# Nanobody substitutions against a Kitasatospora phosalacinea carrier domain-containing protein

The target is a carrier domain-containing protein from Kitasatospora phosalacinea.

Target sequence: MPTTTPHEARTRLLAWVEANANAPADSTSPLVGTHAVLDSLALISLTLLIEELRGRAIDPEDYADLDRFSSVDNILRHYFTTDEQSDGAPGARA

Starting nanobody, numbered sequentially along the chain: QVQLQESGGGLVQAGGSLKLSCTASGLTDDVKLLGWFRQIARKKREFVASIRLRGGSTNYLDSVKGRFIISRDDAKNTLYLQMNSLKPEDTAVYYCAAVAATFSGSTFHPREYWGQGTQVTVSS

Here is the predicted structure of the unmutated complex.
């Protein structure tokens, strides 16, 4: 099953956000909440892109804590981190 | 090719219920999500509910959570929105939507398909 590297995921996620934001955006820009730079449809499309890059669905319980989706940096941290980049988490796979 | 047709809108008193339907035809394998959006007068269109076709997970706008239930009937290619405990602020045109995860080369190009909308009016 193909997986996207963290670097490749960053590039593609940022390209989507930069192209679809209602204001200039970077990897720290808010994606959810009252100051979000994406409208709801763009955010929905971003979650589909995350799933395509992961090669599998986002776990439904993840939607209960929207901090996972609050920025590109947070998406990368939660979904595209290698085991070597996960300090304090024992070798669990997502 | 992908076509969506809403029905079931109408006038209802506050506290009442309506069930919206959306029949879909021409769905391709890259359609990943079906959903409902609404346009409240003088406001931007807002997300209401979605269901992912793979796995069936659902998401809701916070203000409708617990009152609205999205579901689908795969055999009939029909999406539903059961709306309970309706409030005047739910008055809107409701749109059925389908979102496809398509790519042009490596560039992500989601495709969005929309129905014509159905009016829901909740009187106080």

Every structure and outcome here is computed, and none has been checked by experiment.

## CDR2 and CDR3 around the target's Glu51 and Glu52

The first candidate is R52W. In the starting design, our initial reference, the binder's Arg52 in CDR2 forms a salt bridge with the target's Glu51 and hydrogen bonds to its Thr47 and Tyr63. The variant is predicted to bind far less tightly. It has no reliable pose, but tryptophan probably cannot replace a charged group that serves three polar partners.

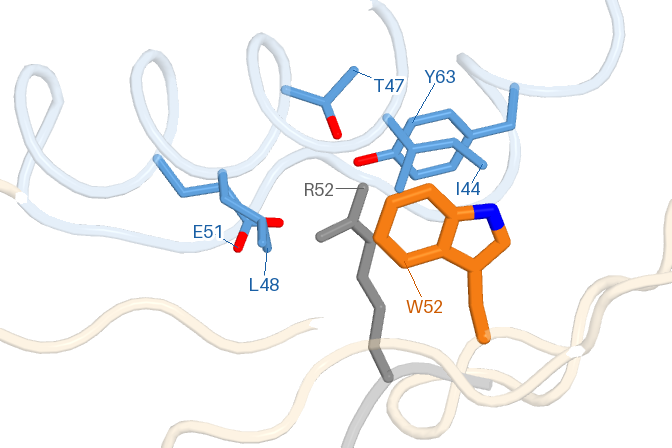
R52W near the target's Thr47, Glu51 and Tyr63, with the old side chain gray, the new one orange and target residues blue. Here and below, any dashes link polar atoms that lie close in one sampled model; the description keeps to bonds found in a majority of the models.

R52S puts a small hydroxyl side chain in place of the same arginine. Against the reference, it loses heavily on predicted affinity. The placement is again uncertain; serine can form hydrogen bonds, but presumably lacks the reach and charge needed here.

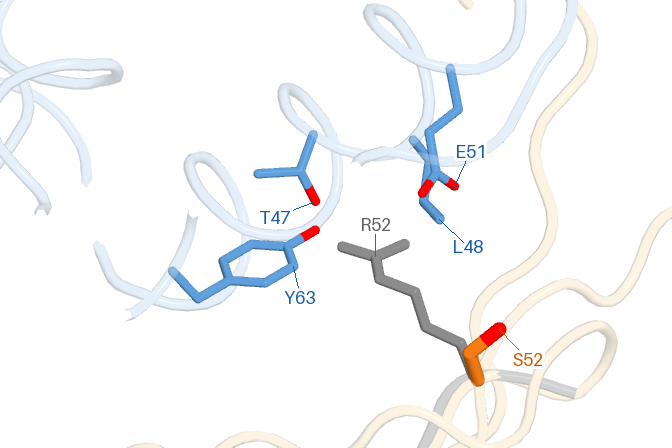
R52S laid onto the reference pose, near the target's Thr47, Glu51 and Tyr63.

F103N changes a CDR3 phenylalanine that rests against the target's Leu49 and Glu52. Predicted binding deteriorates. No dependable complex emerges, though a small polar amide would plausibly cover this helical surface poorly.

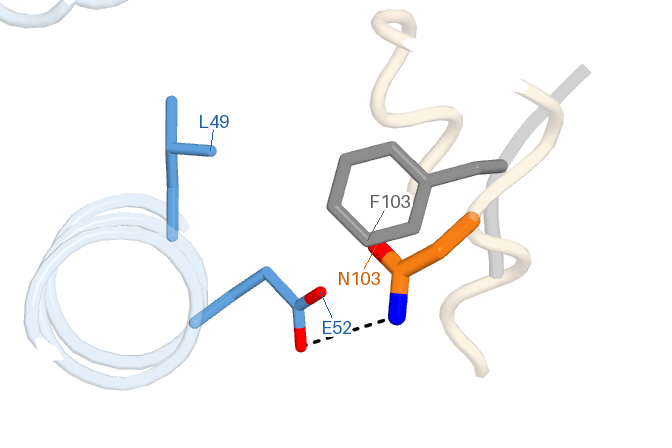
F103N beside the target's Leu49 and Glu52.

R52S+F103M replaces both the arginine at the target's Glu51 and the ring on its Leu49 and Glu52. This is probably a much worse binder, and its pose is unresolved. R52S alone already costs a great deal, so we learn little about methionine.

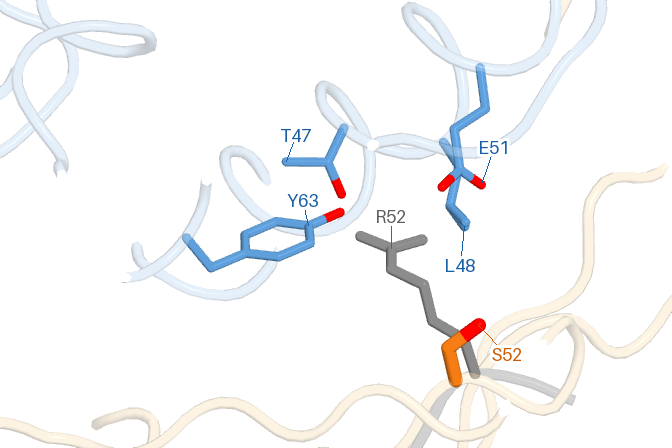
The R52S substitution near the target's Thr47, Glu51 and Tyr63.

R52Y+F108Q pairs another change to that arginine with one to Phe108 in CDR3, which lies against the target's Trp16, Ser45, Leu48 and Leu49. The predicted outcome is a large loss of binding. There is no trustworthy pose, and the lost charge, the lost ring or both could be responsible.

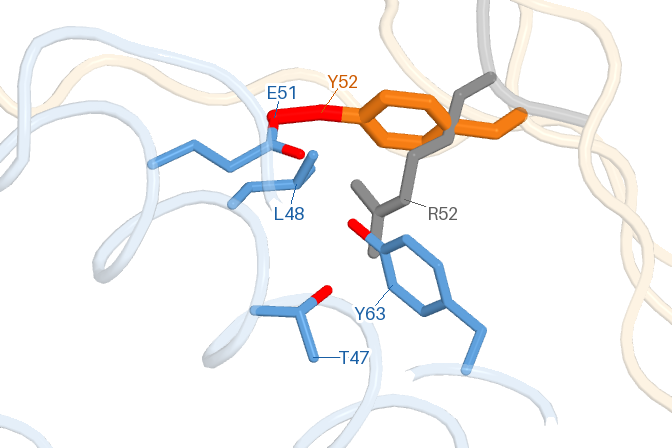
R52Y near the target's Thr47, Glu51 and Tyr63.

R52G+S106K removes the side chain at position 52 and puts lysine in place of the CDR3 serine that grazes the target's Arg12. The variant is expected to bind far less tightly than the reference. It finds no convincing placement. Lysine might repel Arg12, but losing the arginine's polar contacts could be explanation enough.

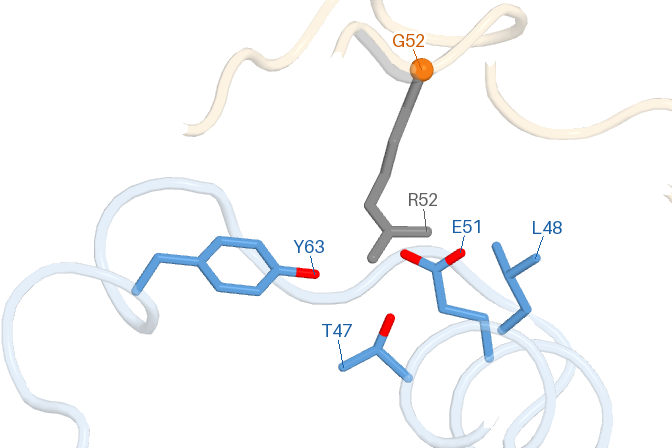
R52G laid onto the reference pose, near the target's Thr47, Glu51 and Tyr63.

## The target's Leu48 and its surroundings

N59L+V99Y alters the binder's Asn59, a CDR2 residue against the target's Tyr63, and Val99, a CDR3 residue against its Leu48. The pair loses on predicted affinity, and the pose is unreliable. Tyrosine may crowd the helix, but I cannot separate that from the effect of the leucine.

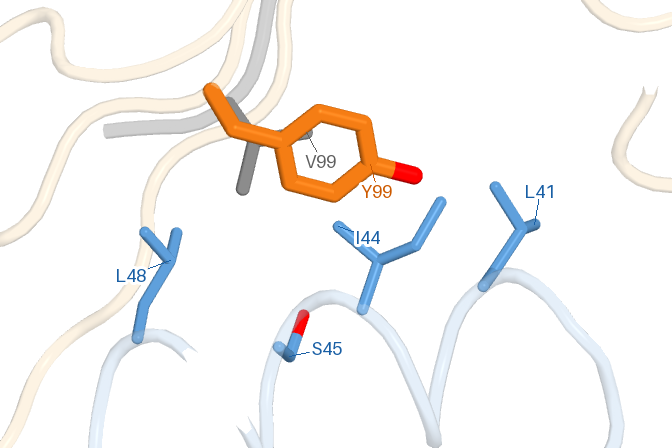
V99Y among the target's Leu41, Ile44, Ser45 and Leu48.

F108M swaps the ring spanning the target's Trp16, Ser45, Leu48 and Leu49 for a flexible, nonpolar chain. Modelled binding deteriorates sharply. With no settled pose to inspect, I can only infer that being hydrophobic is not sufficient here.

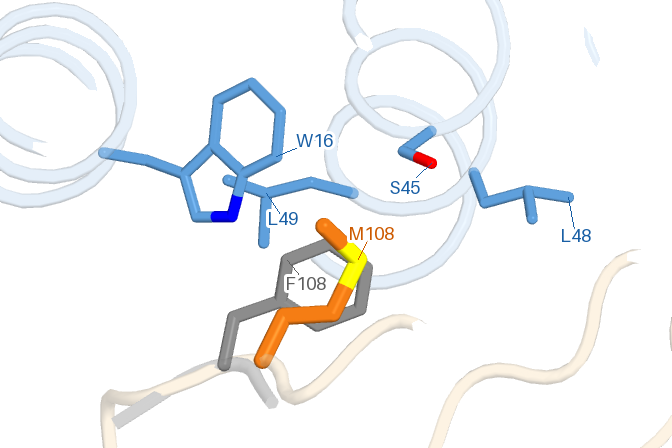
F108M beside the target's Trp16, Ser45, Leu48 and Leu49.

F108A cuts the same ring back to a methyl group. This is predicted to be a much worse binder. Its placement is doubtful too; alanine likely gives up the ring's packing and offers nothing in exchange.

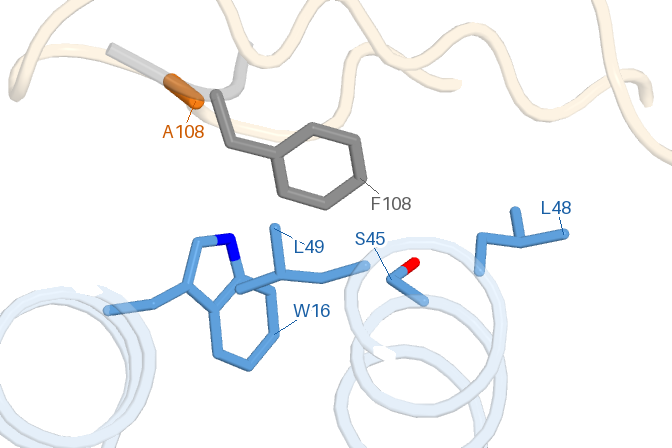
F108A beside the target's Trp16, Ser45, Leu48 and Leu49.

S57P+V99A changes the CDR2 serine that touches the target's Pro60 and shortens the valine on its Leu48. The computed outcome is a large loss of binding, with no credible pose. Proline may distort the loop and alanine may leave a gap, but neither is tested alone.

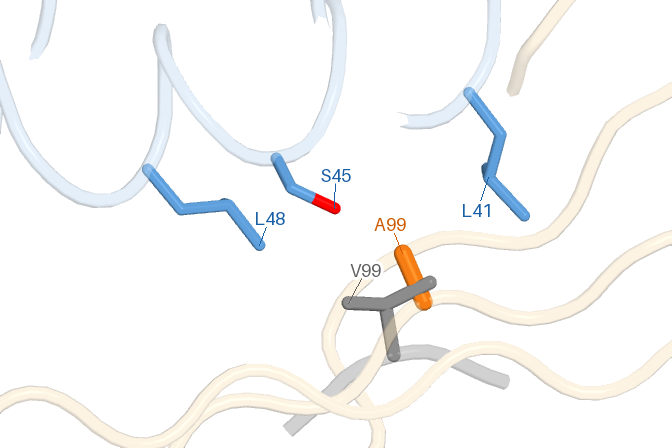
V99A near the target's Leu41, Ser45 and Leu48.

G55S+V99I adds a side chain to a CDR2 glycine with no consistent target contact and lengthens that same valine by one carbon. The variant is predicted to bind more tightly and becomes the reference. Ser55 just brushes the target's Ala57, while Ile99 stays on Leu48, now joined by Leu33 from the binder's CDR1. Snugger packing around Leu48 is a plausible cause, although the two substitutions share the credit.

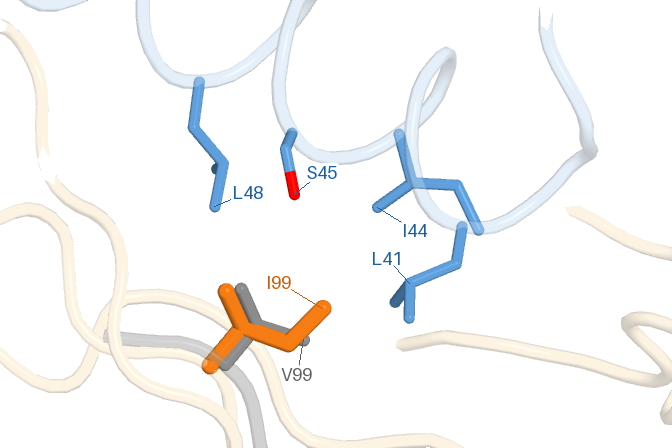
V99I among the target's Leu41, Ile44, Ser45 and Leu48.

## CDR3 near the target's Arg12, Trp16 and Leu49

N59F+F108I replaces the asparagine against the target's Tyr63 and the phenylalanine on its Trp16 and neighboring helix. Against the new reference, it loses badly on predicted affinity. The pose is uncertain and the cause ambiguous, though the result fits the earlier hint that nonpolar character alone is insufficient at 108.

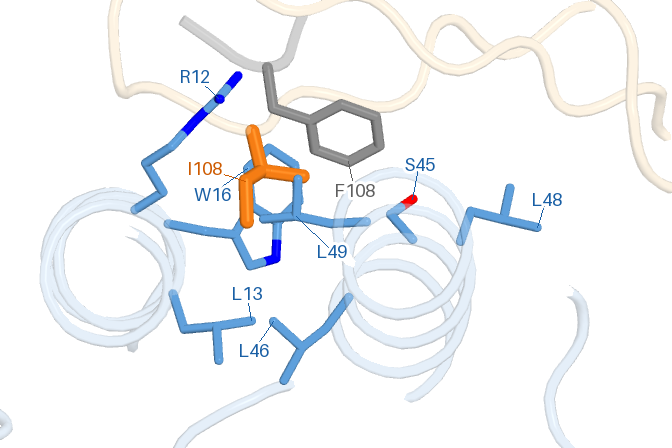
F108I laid onto the reference pose, near the target's Arg12, Trp16, Leu48 and Leu49.

F108D+P110T puts aspartate in place of that ring and threonine in place of a CDR3 proline that touches the target's Trp16 and Ser45. Predicted binding improves, and both substitutions join the reference. Asp108 forms a salt bridge with the target's Arg12 and touches Leu49, while Thr110 keeps the Trp16 contact. The binder's Arg52 and Phe103 gain contact with Leu48, and its Ile99 with Leu41; its Ser57 and Ala101 let go of Pro60 and Glu52, respectively. The charge pair may repay the lost ring as the neutral replacements could not, but removing proline may also help the loop settle.

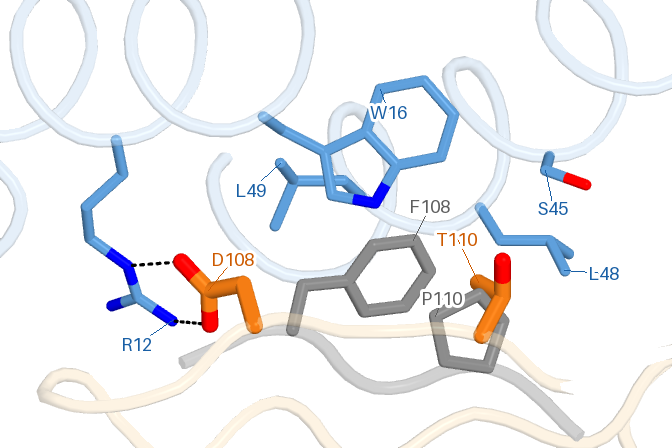
F108D+P110T near the target's Arg12, Trp16, Ser45, Leu48 and Leu49.

K32G+F103Y removes a CDR1 lysine that leans on the target's Leu48 and adds a hydroxyl to the ring contacting Leu48, Leu49 and Glu52. This is probably a much worse binder. Tyr103 stays against Leu49 and Glu52 and makes a hydrogen bond to the Leu48 backbone, but Gly32 scarcely reaches Leu48. A backbone hydrogen bond from the binder's Phe47 to the target's Ser40 also disappears. Lost lysine packing may outweigh the new bond, though tyrosine could itself be costly.

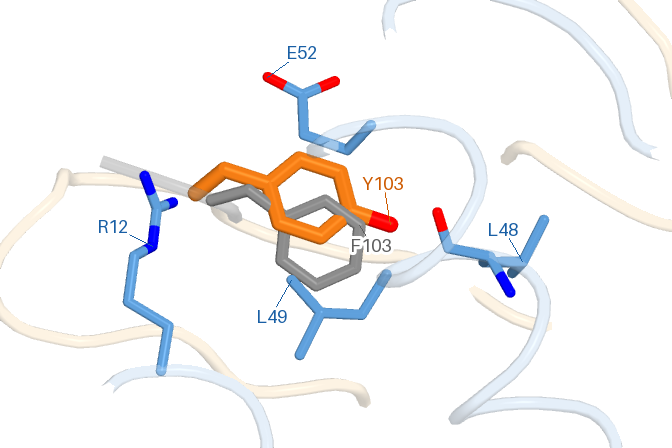
F103Y near the target's Arg12, Leu48, Leu49 and Glu52.

F103E places a carboxylate where the ring meets those two leucines and the target's Glu52. The predicted outcome is a large loss of binding. No reliable pose results, but a negative charge would seem to suit neither the leucines nor the glutamate.

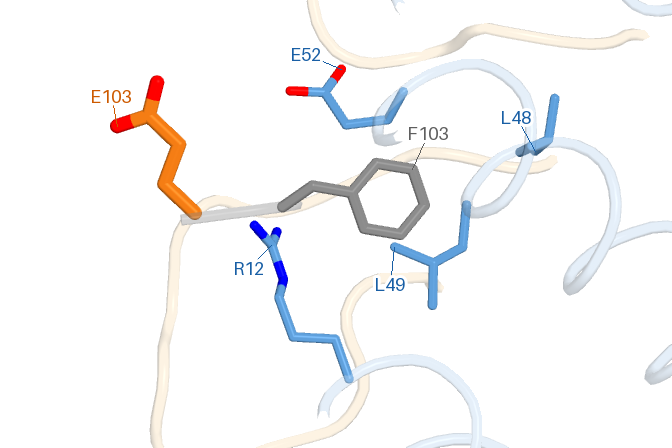
F103E laid onto the reference pose, near the target's Arg12, Leu48, Leu49 and Glu52.

F103L exchanges the same ring for a smaller, branched hydrocarbon. The variant is expected to bind more tightly and becomes the reference. Leu103 sits against the target's Glu52 and Leu53, the binder's Lys32 gains a salt bridge to Glu52, and its Arg52 adds packing against Tyr63. Asp108 leaves the target's Leu49, and the bond from Phe47 to Ser40 is lost here too, so that bond appears dispensable. Unlike asparagine or glutamate, leucine keeps the site nonpolar, and its shape may give Lys32 better access to Glu52.

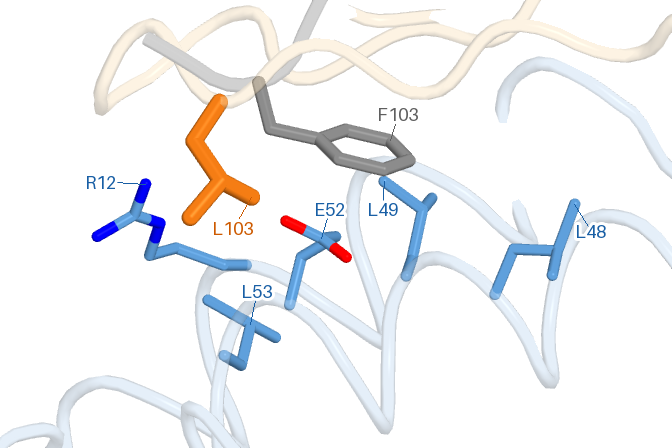
F103L near the target's Arg12, Leu48, Leu49, Glu52 and Leu53.

## CDR3 position 99 against the target's helix

I99A shortens the binder's isoleucine that rests on the target's Leu48. It loses on predicted affinity, so isoleucine stays. Ala99 only skims Leu41, Ser45 and Leu48, and the nanobody shifts. Its Leu33, Phe37 and Lys44 gain contacts with the target's Ile44, Ser40 and Thr34 backbone, respectively, but the Lys32 salt bridge and the Arg52 packing on Tyr63 are lost. The larger side chain probably helps seat the binder so that those contacts can form.

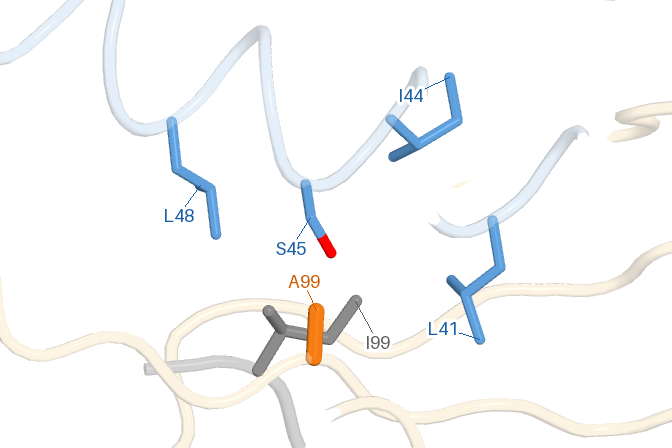
I99A among the target's Leu41, Ile44, Ser45 and Leu48.

## The complex as a whole

The best design carries G55S+V99I+F103L+F108D+P110T. It is predicted to bind far better than the starting nanobody, and its interface is modelled with confidence.

Final sequence: QVQLQESGGGLVQAGGSLKLSCTASGLTDDVKLLGWFRQIARKKREFVASIRLRSGSTNYLDSVKGRFIISRDDAKNTLYLQMNSLKPEDTAVYYCAAIAATLSGSTDHTREYWGQGTQVTVSS

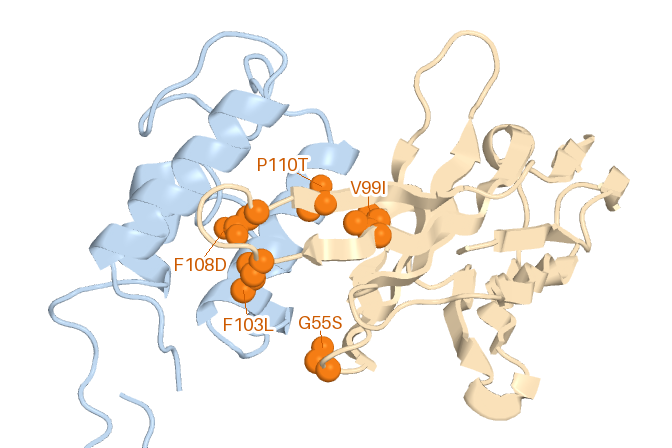
The final complex, with the target pale blue, the binder pale orange and side chains that differ from the start as orange spheres.

The predictions favor nonpolar packing along the target's helix from Leu41 to Leu53, bordered by matched charges. In the final model, the binder's Lys32, Leu33, Arg52 and Ile99 surround the target's Leu48, while its framework residues Phe37, Phe47 and Trp114 together cover Leu41 and Ile44. Medium-sized aliphatic side chains fare best in the core: isoleucine at 99 and leucine at 103.

Among the charges, the binder's Arg52 has the strongest support, engaging the target's Thr47, Glu51 and Tyr63; every candidate that replaces it is predicted to be far worse. The binder's Lys32 and Arg54 pair with the target's Glu52, though neither is tested alone. Aspartate at 108 meets the target's Arg12, and is favored here only in company with Thr110, which lies against Trp16, Ser45 and Leu49.

The predictions argue against replacing the binder's Arg52, shrinking position 99 to alanine, putting asparagine or glutamate at 103, or giving up the ring at 108 without a compensating interaction.